Antibody mutations at a site on a bacterial methyltransferase

A lone tryptophan marked this site on a bacterial methyltransferase, among short helices and two loops bearing glycine and charged residues. The binder was an antibody Fv.

Target sequence: MSSRARIYDAVRGIPRGRVSTYGRVAASVGMPGHARQVGYALAALDGDSDVPWHRVVNARGEVSARSGDRTAEGLQRALLESEGVRFDARGRIDLERYLAS

Starting design: VH: QVQLVQSGAEVKKPGASVKVSCKASGYTSTNYLIHWVRQAPGQRLEWMGDIYPNGTVYGYNQKFKGRVTITRDTSASTAYMELSSLRSEDTAVYYCARYSPFRIPSWGQGTLVTVSS VL: DIVMTQSPLSLPVTPGEPASISCRSRQSLLTSDGGSALAWYLQKPGQSPQLLIYKGSNRDSGVPDRFSGSGSGTDFTLKISRVEAEDVGVYYCFQTYQSPLTFGGGTKLEIK

Predicted structure:
């Protein structure tokens, strides 16, 4: 199984209304320190993929600040809000509350 | 097979309004963003605006602000674009397109709107 | 608005020969992940646009490998290594960096 396939499987395991981080996903698939590779794998997804890419945020609890695509950032937030995830005034998610185990 | 199917061609008089529908079929999720893009004869493609899954418009192209209303009915898997106060220069093919991160791979077939003066 | 300028406007090509299309943005489209918020579309006569390249250089699924995208920041190139008759149409670059999203003016590829 490719590293990309392992990443997608790990992300599929994140429950609705919960999040993980790029670094935690990387570590969970045997790739500690490779958070950037998780970001690349998620960016390669097809538009109708069932992989819940929107549930992966950065270590500060922010939707992808590494994208320069404003539409993608807005969509991620809207999807998380539809699942009951709340953002504070600075656009951050309380990871103690929402981080998946 | 996933598809975006748009309503049929329309002929309108100046000053009227038109509402184009875009139905998603074959998709299992309503968690997608829809763009509206038009193309006048012989002209470039022109982005009009987009709408989030929750029905909130992300943005309108300022060129069309005040005349364009984008909506969606999630229960019917359908997005709509309404253009009011039609003019002859609004004669164009209108496309809906489903957003995938970083790209727009899925487009509707287009809806020709002709505004006869 | 980010102005996108394409050249040439018309590109007559003999089948089997290469083609190269340029797109320039008035400001950088570079994203923090090292890619660019730039896509290439082909609109064949009478059809909806079809995606060729996203993020500046990534081919979409099912796009022949004779198509390649390169460039970064403000200057982008679409190359077709050997033009085929089915490649006829208008090529558009498209930026998704910021609203309003904008297309280039198009490059019409024709068989000579």
């Amino acid at each position: 199984m490719s590293s990309r396939a392992r990443i997608y499987d790990a992300v599929r395991g994140i429950p609705r209304g919960r999040v993980s981080t790029y670094g935690r996903v990387a570590a969970s698939v045997g790739m500690p320190g490779h958070a950037r590779q998780v970001g690349y794998a998620l960016a390669a997804l097809d538009g109708d993929s069932d992989v819940p890419w929107h549930r992966v945020v950065n270590a500060r609890g922010e939707v992808s600040a590494r994208s320069g695509d404003r539409t993608a950032e807005g969509l991620q937030r809207a999807l998380l809000e539809s699942e009951g995830v709340r953002f504070d005034a600075r656009g951050r998610i309380d990871l103690e509350r929402y981080l998946a185990s | 097979q996933v598809q975006l199917v748009q309503s049929g061609a329309e002929v309108k008089k100046p000053g009227a309004s038109v509402k184009v529908s875009c139905k998603a079929s074959g998709y299992t999720s309503t968690n997608y963003l829809i763009h509206w893009v038009r193309q006048a004869p012989g002209q470039r493609l022109e982005w009009m605006g987009d709408i989030y899954p929750n029905g909130t418009v992300y943005g309108y192209n300022q060129k069309f602000k005040g005349r364009v209303t984008i909506t969606r009915d999630t229960s019917a898997s359908t997005a709509y674009m309404e253009l009011s106060s039609l003019r002859s220069e609004d004669t164009a093919v209108y496309y809906c397109a489903r957003y995938s991160p970083f790209r727009i791979p899925s487009w509707g077939q287009g809806t020709l709107v002709t505004v006869s003066s | 608005d980010i102005v996108m300028t394409q050249s040439p406007l018309s590109l007559p090509v003999t089948p089997g020969e290469p083609a190269s299309i340029s797109c320039r943005s008035r400001q950088s489209l570079l994203t923090s992940d090292g890619g660019s918020a730039l896509a290439w579309y082909l609109q064949k006569p009478g059809q909806s646009p079809q995606l060729l390249i996203y993020k500046g250089s990534n081919r979409d699924s099912g796009v022949p490998d004779r198509f390649s995208g390169s460039g970064s920041g403000t200057d982008f190139t679409l190359k077709i290594s050997r033009v085929e008759a089915e490649d006829v149409g208008v090529y558009y670059c498209f930026q998704t960096y910021q609203s309003p999203l904008t297309f280039g003016g198009g490059t019409k590829l024709e068989i000579k």

Structures and binding effects alike were computed, not measured. Numbering is sequential along each chain, and residues without a chain label belong to the target. Each design was built on the template, the best design so far, and its mutations were kept only if it beat that template.

1. Heavy-chain Y58→E + R98→Y replaced a tyrosine hydrogen-bonded to the R70 backbone and an arginine salt-bridged to D48. Predicted affinity matched the template's. The glutamate only grazed R70, but the new tyrosine preserved the arginine's hydrogen bond to the G47 backbone, perhaps cushioning the losses.

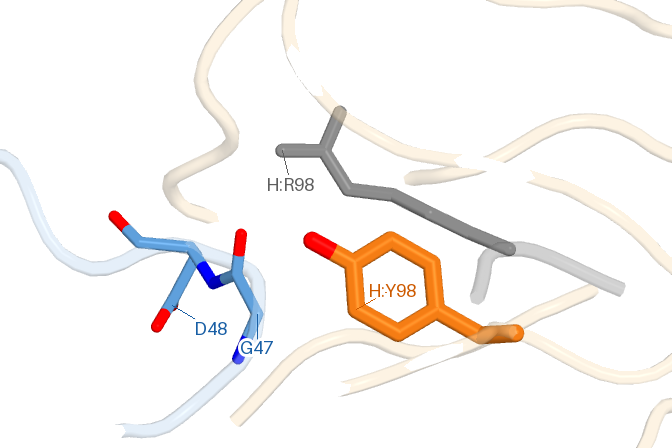
Heavy-chain R98→Y, with the old side chain gray, the new one orange, and target G47 and D48 blue. Throughout, dashed lines are the polar contacts of just the one model drawn; the text goes by what most predictions agree on, which may be fewer bonds.

2. Heavy-chain S100→Q + light-chain S32→Y enlarged two serines, one bonded to the G47 backbone, the other resting on R66. Modelled binding was weaker. Glutamine lay against G47 without the hydrogen bond and tyrosine met S67, suggesting that bulk fitted poorly at one or both loops.

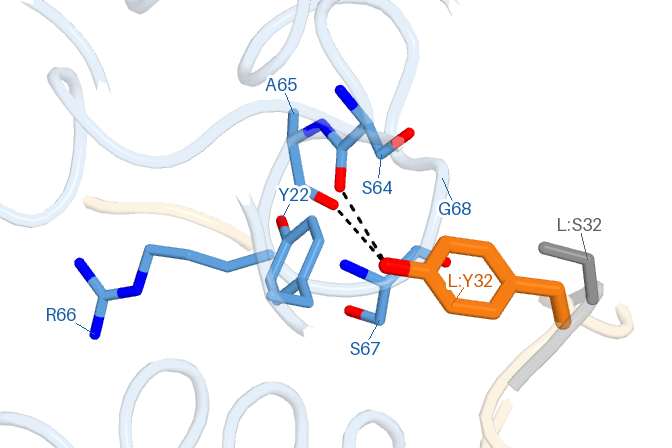
Light-chain S32→Y beside target R66 and S67.

3. Light-chain A37→V + L101→N changed an alanine without steady contact and a leucine that brushed T71. The prediction came out equivalent. Valine reached D69, a gain possibly offset by heavy-chain Y58 letting go of R70.

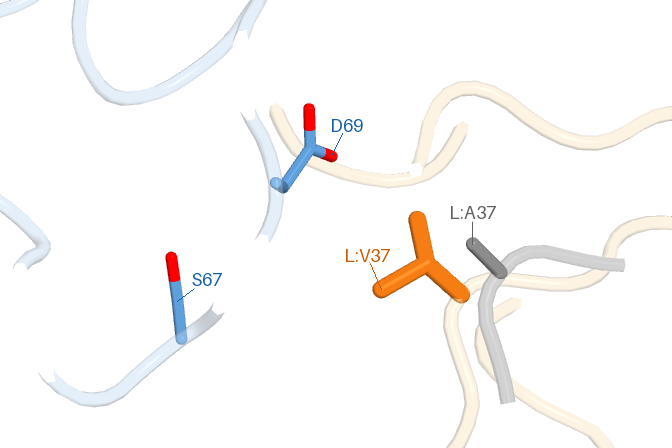
Light-chain A37→V near target S67 and D69.

4. Heavy-chain P53→L + Y58→D + F102→Y altered contacts with L75, R70 and A43, respectively. Predicted affinity fell. The new tyrosine found D69, but leucine and aspartate had little hold on the helix carrying G74 and L75, a plausible source of the loss.

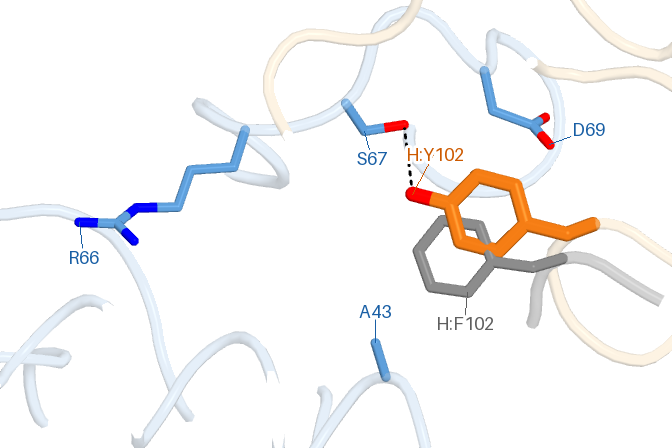
Heavy-chain F102→Y with target A43, R66 and D69.

5. Heavy-chain Y99→N + light-chain Y54→W + L101→V removed a ring lying on T71, A72 and L75 and changed two marginal contacts. This conferred no change in computed binding. Asparagine only skimmed the target, while tryptophan settled on A43 and may have compensated.

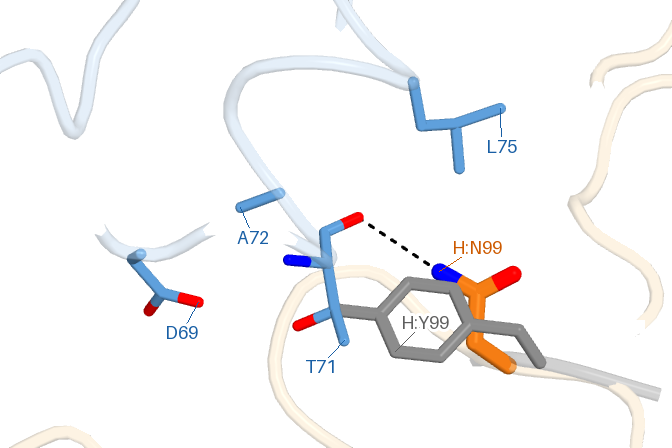
Heavy-chain Y99→N facing target T71, A72 and L75.

6. Heavy-chain Y52→R + Y58→D replaced two rings that between them covered R70, T71, G74 and A78. Predicted affinity matched the template's. Arginine still reached A78 and aspartate made only faint contact, so neither ring appeared essential.

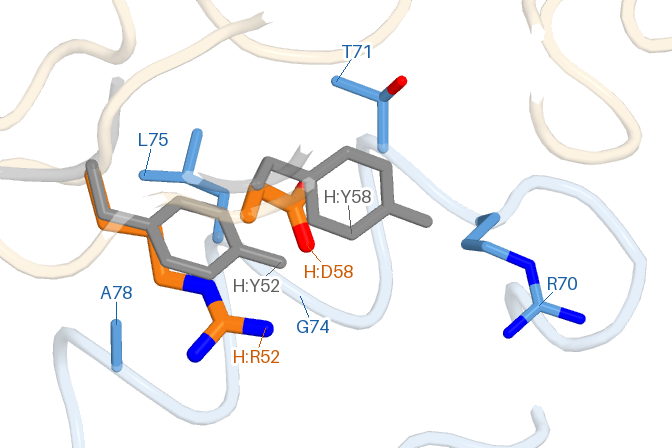
Heavy-chain Y52→R + Y58→D along target R70, G74 and A78.

7. Heavy-chain Y58→D + Y99→I + P101→L changed the rings on either R70 or A72 and the proline against the target's tryptophan, W53. Modelled binding weakened, and the complex could not be placed reliably. Since design 6 had tolerated the aspartate, the two CDR-H3 mutations were likelier causes.

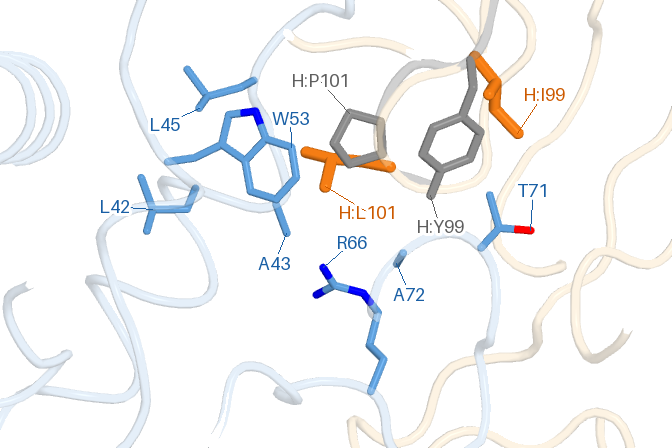
Heavy-chain Y99→I + P101→L near target W53, T71 and A72.

8. Heavy-chain Y52→W + light-chain S32→N enlarged the ring on G74 and A78 and the serine on R66. The prediction came out worse. Crowding was conceivable, but the pose was too uncertain to explain the result.

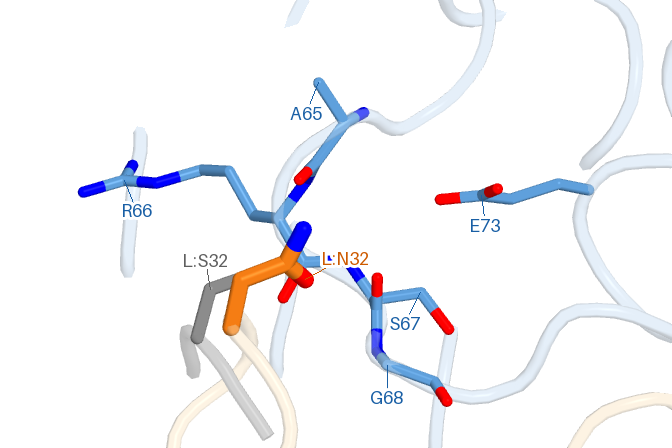
Light-chain S32→N, overlaid on the template's pose, beside target R66 and S67.

9. Heavy-chain Y27→G + Y52→A + F102→Y changed rings touching D48, A78 and A43, respectively. Predicted affinity stayed level. The new tyrosine kept A43, added D69 and hydrogen-bonded to R66, possibly repaying the packing lost with the other two rings.

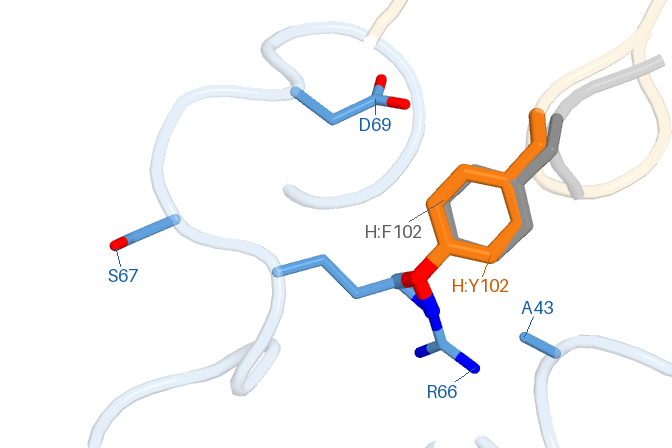
Heavy-chain F102→Y among target A43, R66 and D69.

10. Heavy-chain N31→T + Y99→G + light-chain L101→F altered an L79 contact, the ring over T71, A72 and L75, and a glancing T71 contact. Computed binding was greatly diminished. No dependable pose emerged, although glycine may have left a cavity that asparagine had partly filled in design 5.

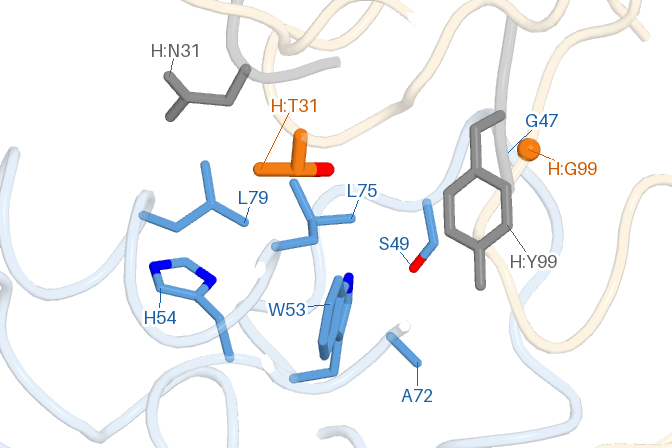
Heavy-chain N31→T + Y99→G near target A72, L75 and L79.

11. Heavy-chain S100→R + light-chain T96→S + L101→R replaced the serine bonded to G47 and two residues skimming the stretch from G68 to T71. Predicted affinity decreased. The new contacts were uncertain, but a long side chain at heavy-chain 100 was again a suspect.

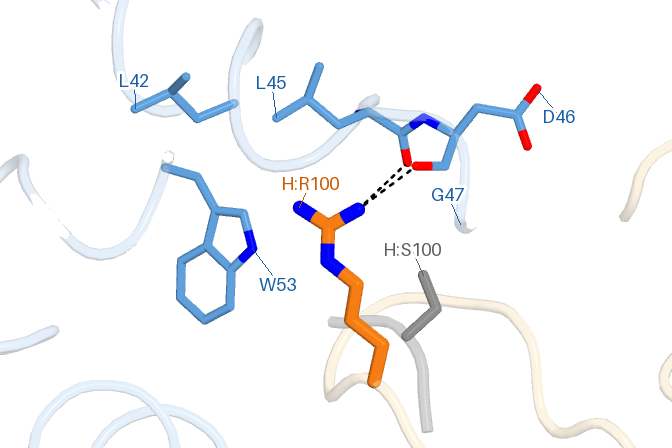
Heavy-chain S100→R near target L45, G47 and W53.

12. Heavy-chain Y27→F + D50→N + light-chain D33→F changed a ring on D48 and two aspartates at the fringes of T71 and R66. Modelled binding was no different. The light-chain phenylalanine reached Y22, G39 and Y40 while the heavy-chain one left D48, perhaps an even trade.

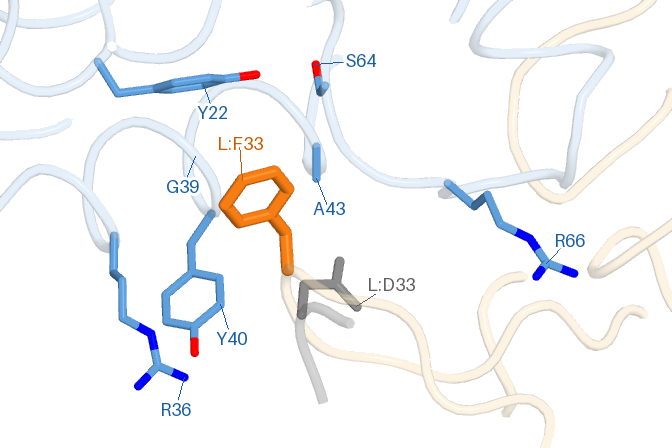
Light-chain D33→F with target Y22, G39 and Y40.

13. Heavy-chain L33→F + F102→L exchanged the hydrophobic side chains on T71 and A43. The prediction came out worse. No trustworthy pose showed why, though with composition unchanged, shape presumably mattered.

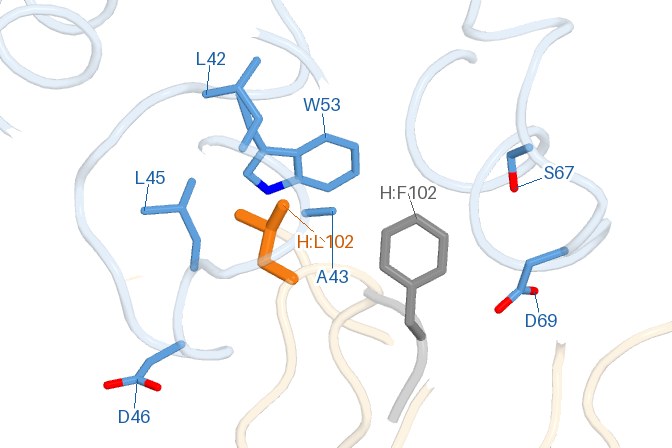
Heavy-chain F102→L, overlaid on the template's pose, near target L42, A43 and W53.

14. Heavy-chain D50→Y + S100→K replaced an aspartate just reaching T71 and the serine bonded to G47. Predicted affinity fell sharply, leaving the pose unresolved. Glutamine, arginine and lysine at heavy-chain 100 had now all accompanied losses, suggesting little room there.

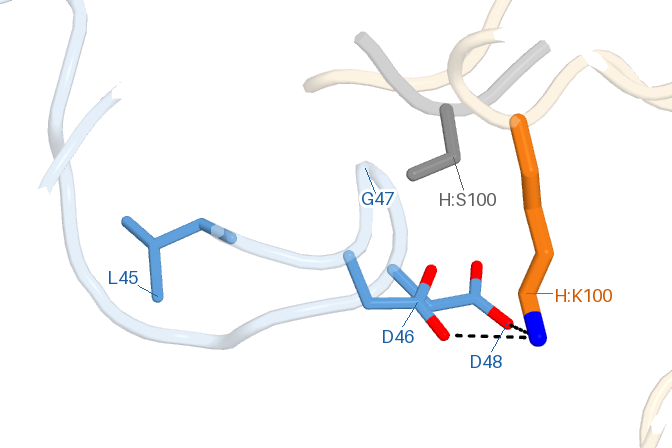
Heavy-chain S100→K beside target D46, G47 and D48.

15. Heavy-chain N31→R + Y52→L, still on the starting design, changed an asparagine on L79 and the ring on G74 and A78. The pair conferred greatly improved computed binding, and this design became the template. Arginine lay against H54 and L79 and hydrogen-bonded to the S49 and V51 backbone, while leucine kept A78. Arginine's long reach and multiple donors suit a loop's carbonyls, which may explain the gain, although neither mutation was tested alone.

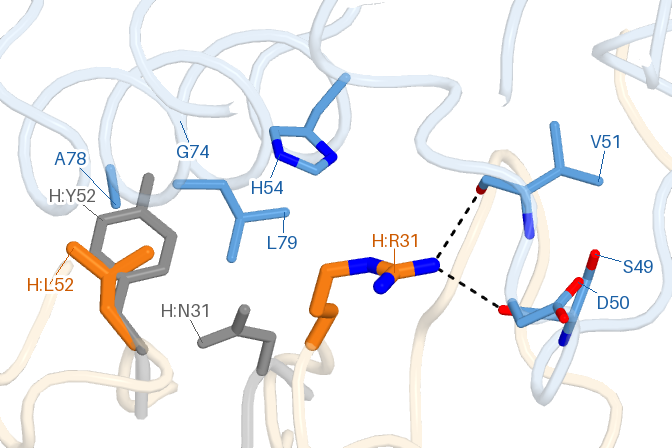
Heavy-chain N31→R + Y52→L with target S49, V51, H54, A78 and L79.

16. Heavy-chain S29→F + light-chain A37→L + S99→P changed small residues that, in the new template, touched D48, D69 and R70, respectively. Predicted affinity decreased steeply, so the template stood. Leucine kept D69, but phenylalanine and proline lost their partners, and heavy-chain Y27 and T28 also released D48. Disrupting the hydrogen bonds around that aspartate was probably costly.

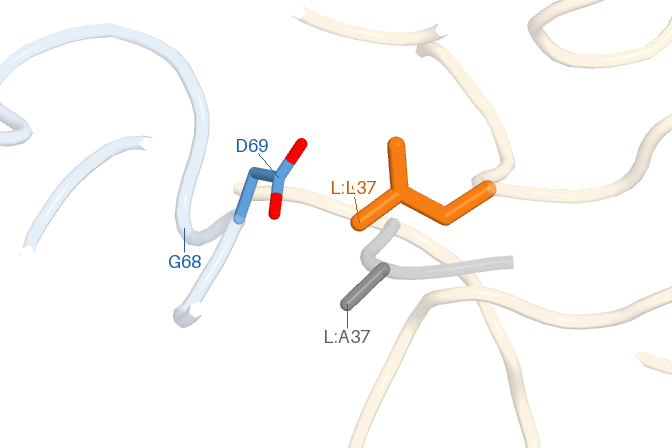
Light-chain A37→L beside target G68 and D69.

17. Heavy-chain S100→G + light-chain Y97→R + L101→Y replaced the serine bonded to G47, a ring on G68 and a leucine brushing R70 and T71. Modelled binding was stronger, and all three were kept. Arginine hydrogen-bonded to the G68 backbone, and tyrosine to R70 and T71. These bonds, perhaps helped by glycine's small size, apparently outweighed losing the serine's bond and a salt bridge between heavy-chain D50 and target R70.

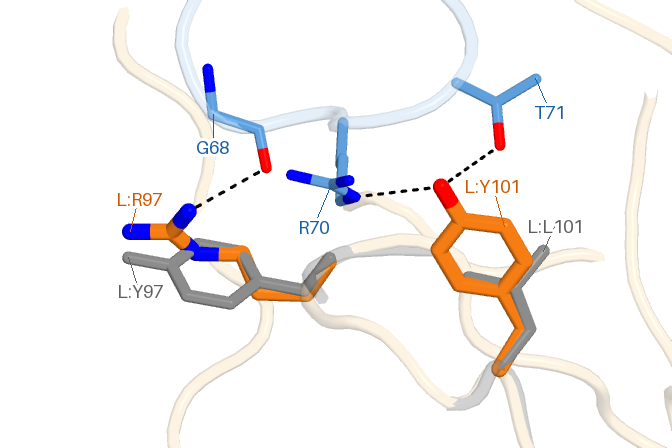
Light-chain Y97→R + L101→Y with target G68, R70 and T71.

Design 17 was the best overall, with a confidently modelled interface and predicted binding far better than the start's. It carried heavy-chain N31→R + Y52→L + S100→G and light-chain Y97→R + L101→Y.

Final design: VH: QVQLVQSGAEVKKPGASVKVSCKASGYTSTRYLIHWVRQAPGQRLEWMGDILPNGTVYGYNQKFKGRVTITRDTSASTAYMELSSLRSEDTAVYYCARYGPFRIPSWGQGTLVTVSS VL: DIVMTQSPLSLPVTPGEPASISCRSRQSLLTSDGGSALAWYLQKPGQSPQLLIYKGSNRDSGVPDRFSGSGSGTDFTLKISRVEAEDVGVYYCFQTRQSPYTFGGGTKLEIK

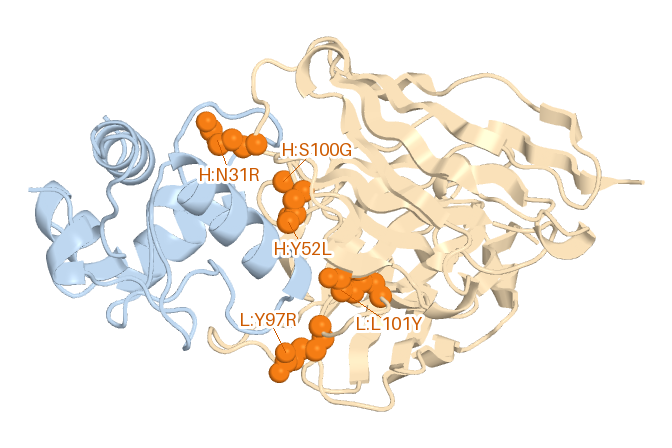
The final complex, with the target pale blue, the binder pale orange and the mutated side chains as orange spheres.

The predictions favored hydrogen bonds to both target loops, with hydrophobic packing between them. At the loop from G47 to V51, that meant arginine at heavy-chain 31 for the backbone and small polar residues at heavy-chain 28 and 29 around D48. At the stretch from S67 to T71, it meant serine at light-chain 32 and long-reaching donors, arginine and tyrosine, at light-chain 97 and 101. Heavy-chain P101 and F102 covered target W53, while heavy-chain L33, L52, P53 and Y99 lined the helix from T71 to L79. Rings were dispensable at heavy-chain 52 and 58.

The predictions disfavored long side chains at heavy-chain 100, glycine at heavy-chain 99, bulk at heavy-chain 29 and replacing either contacting proline with leucine. Because mutations always came in groups, each preference remained an inference. New packing at the rim brought no net gain, whereas both improved designs added hydrogen bonds to the target's backbone.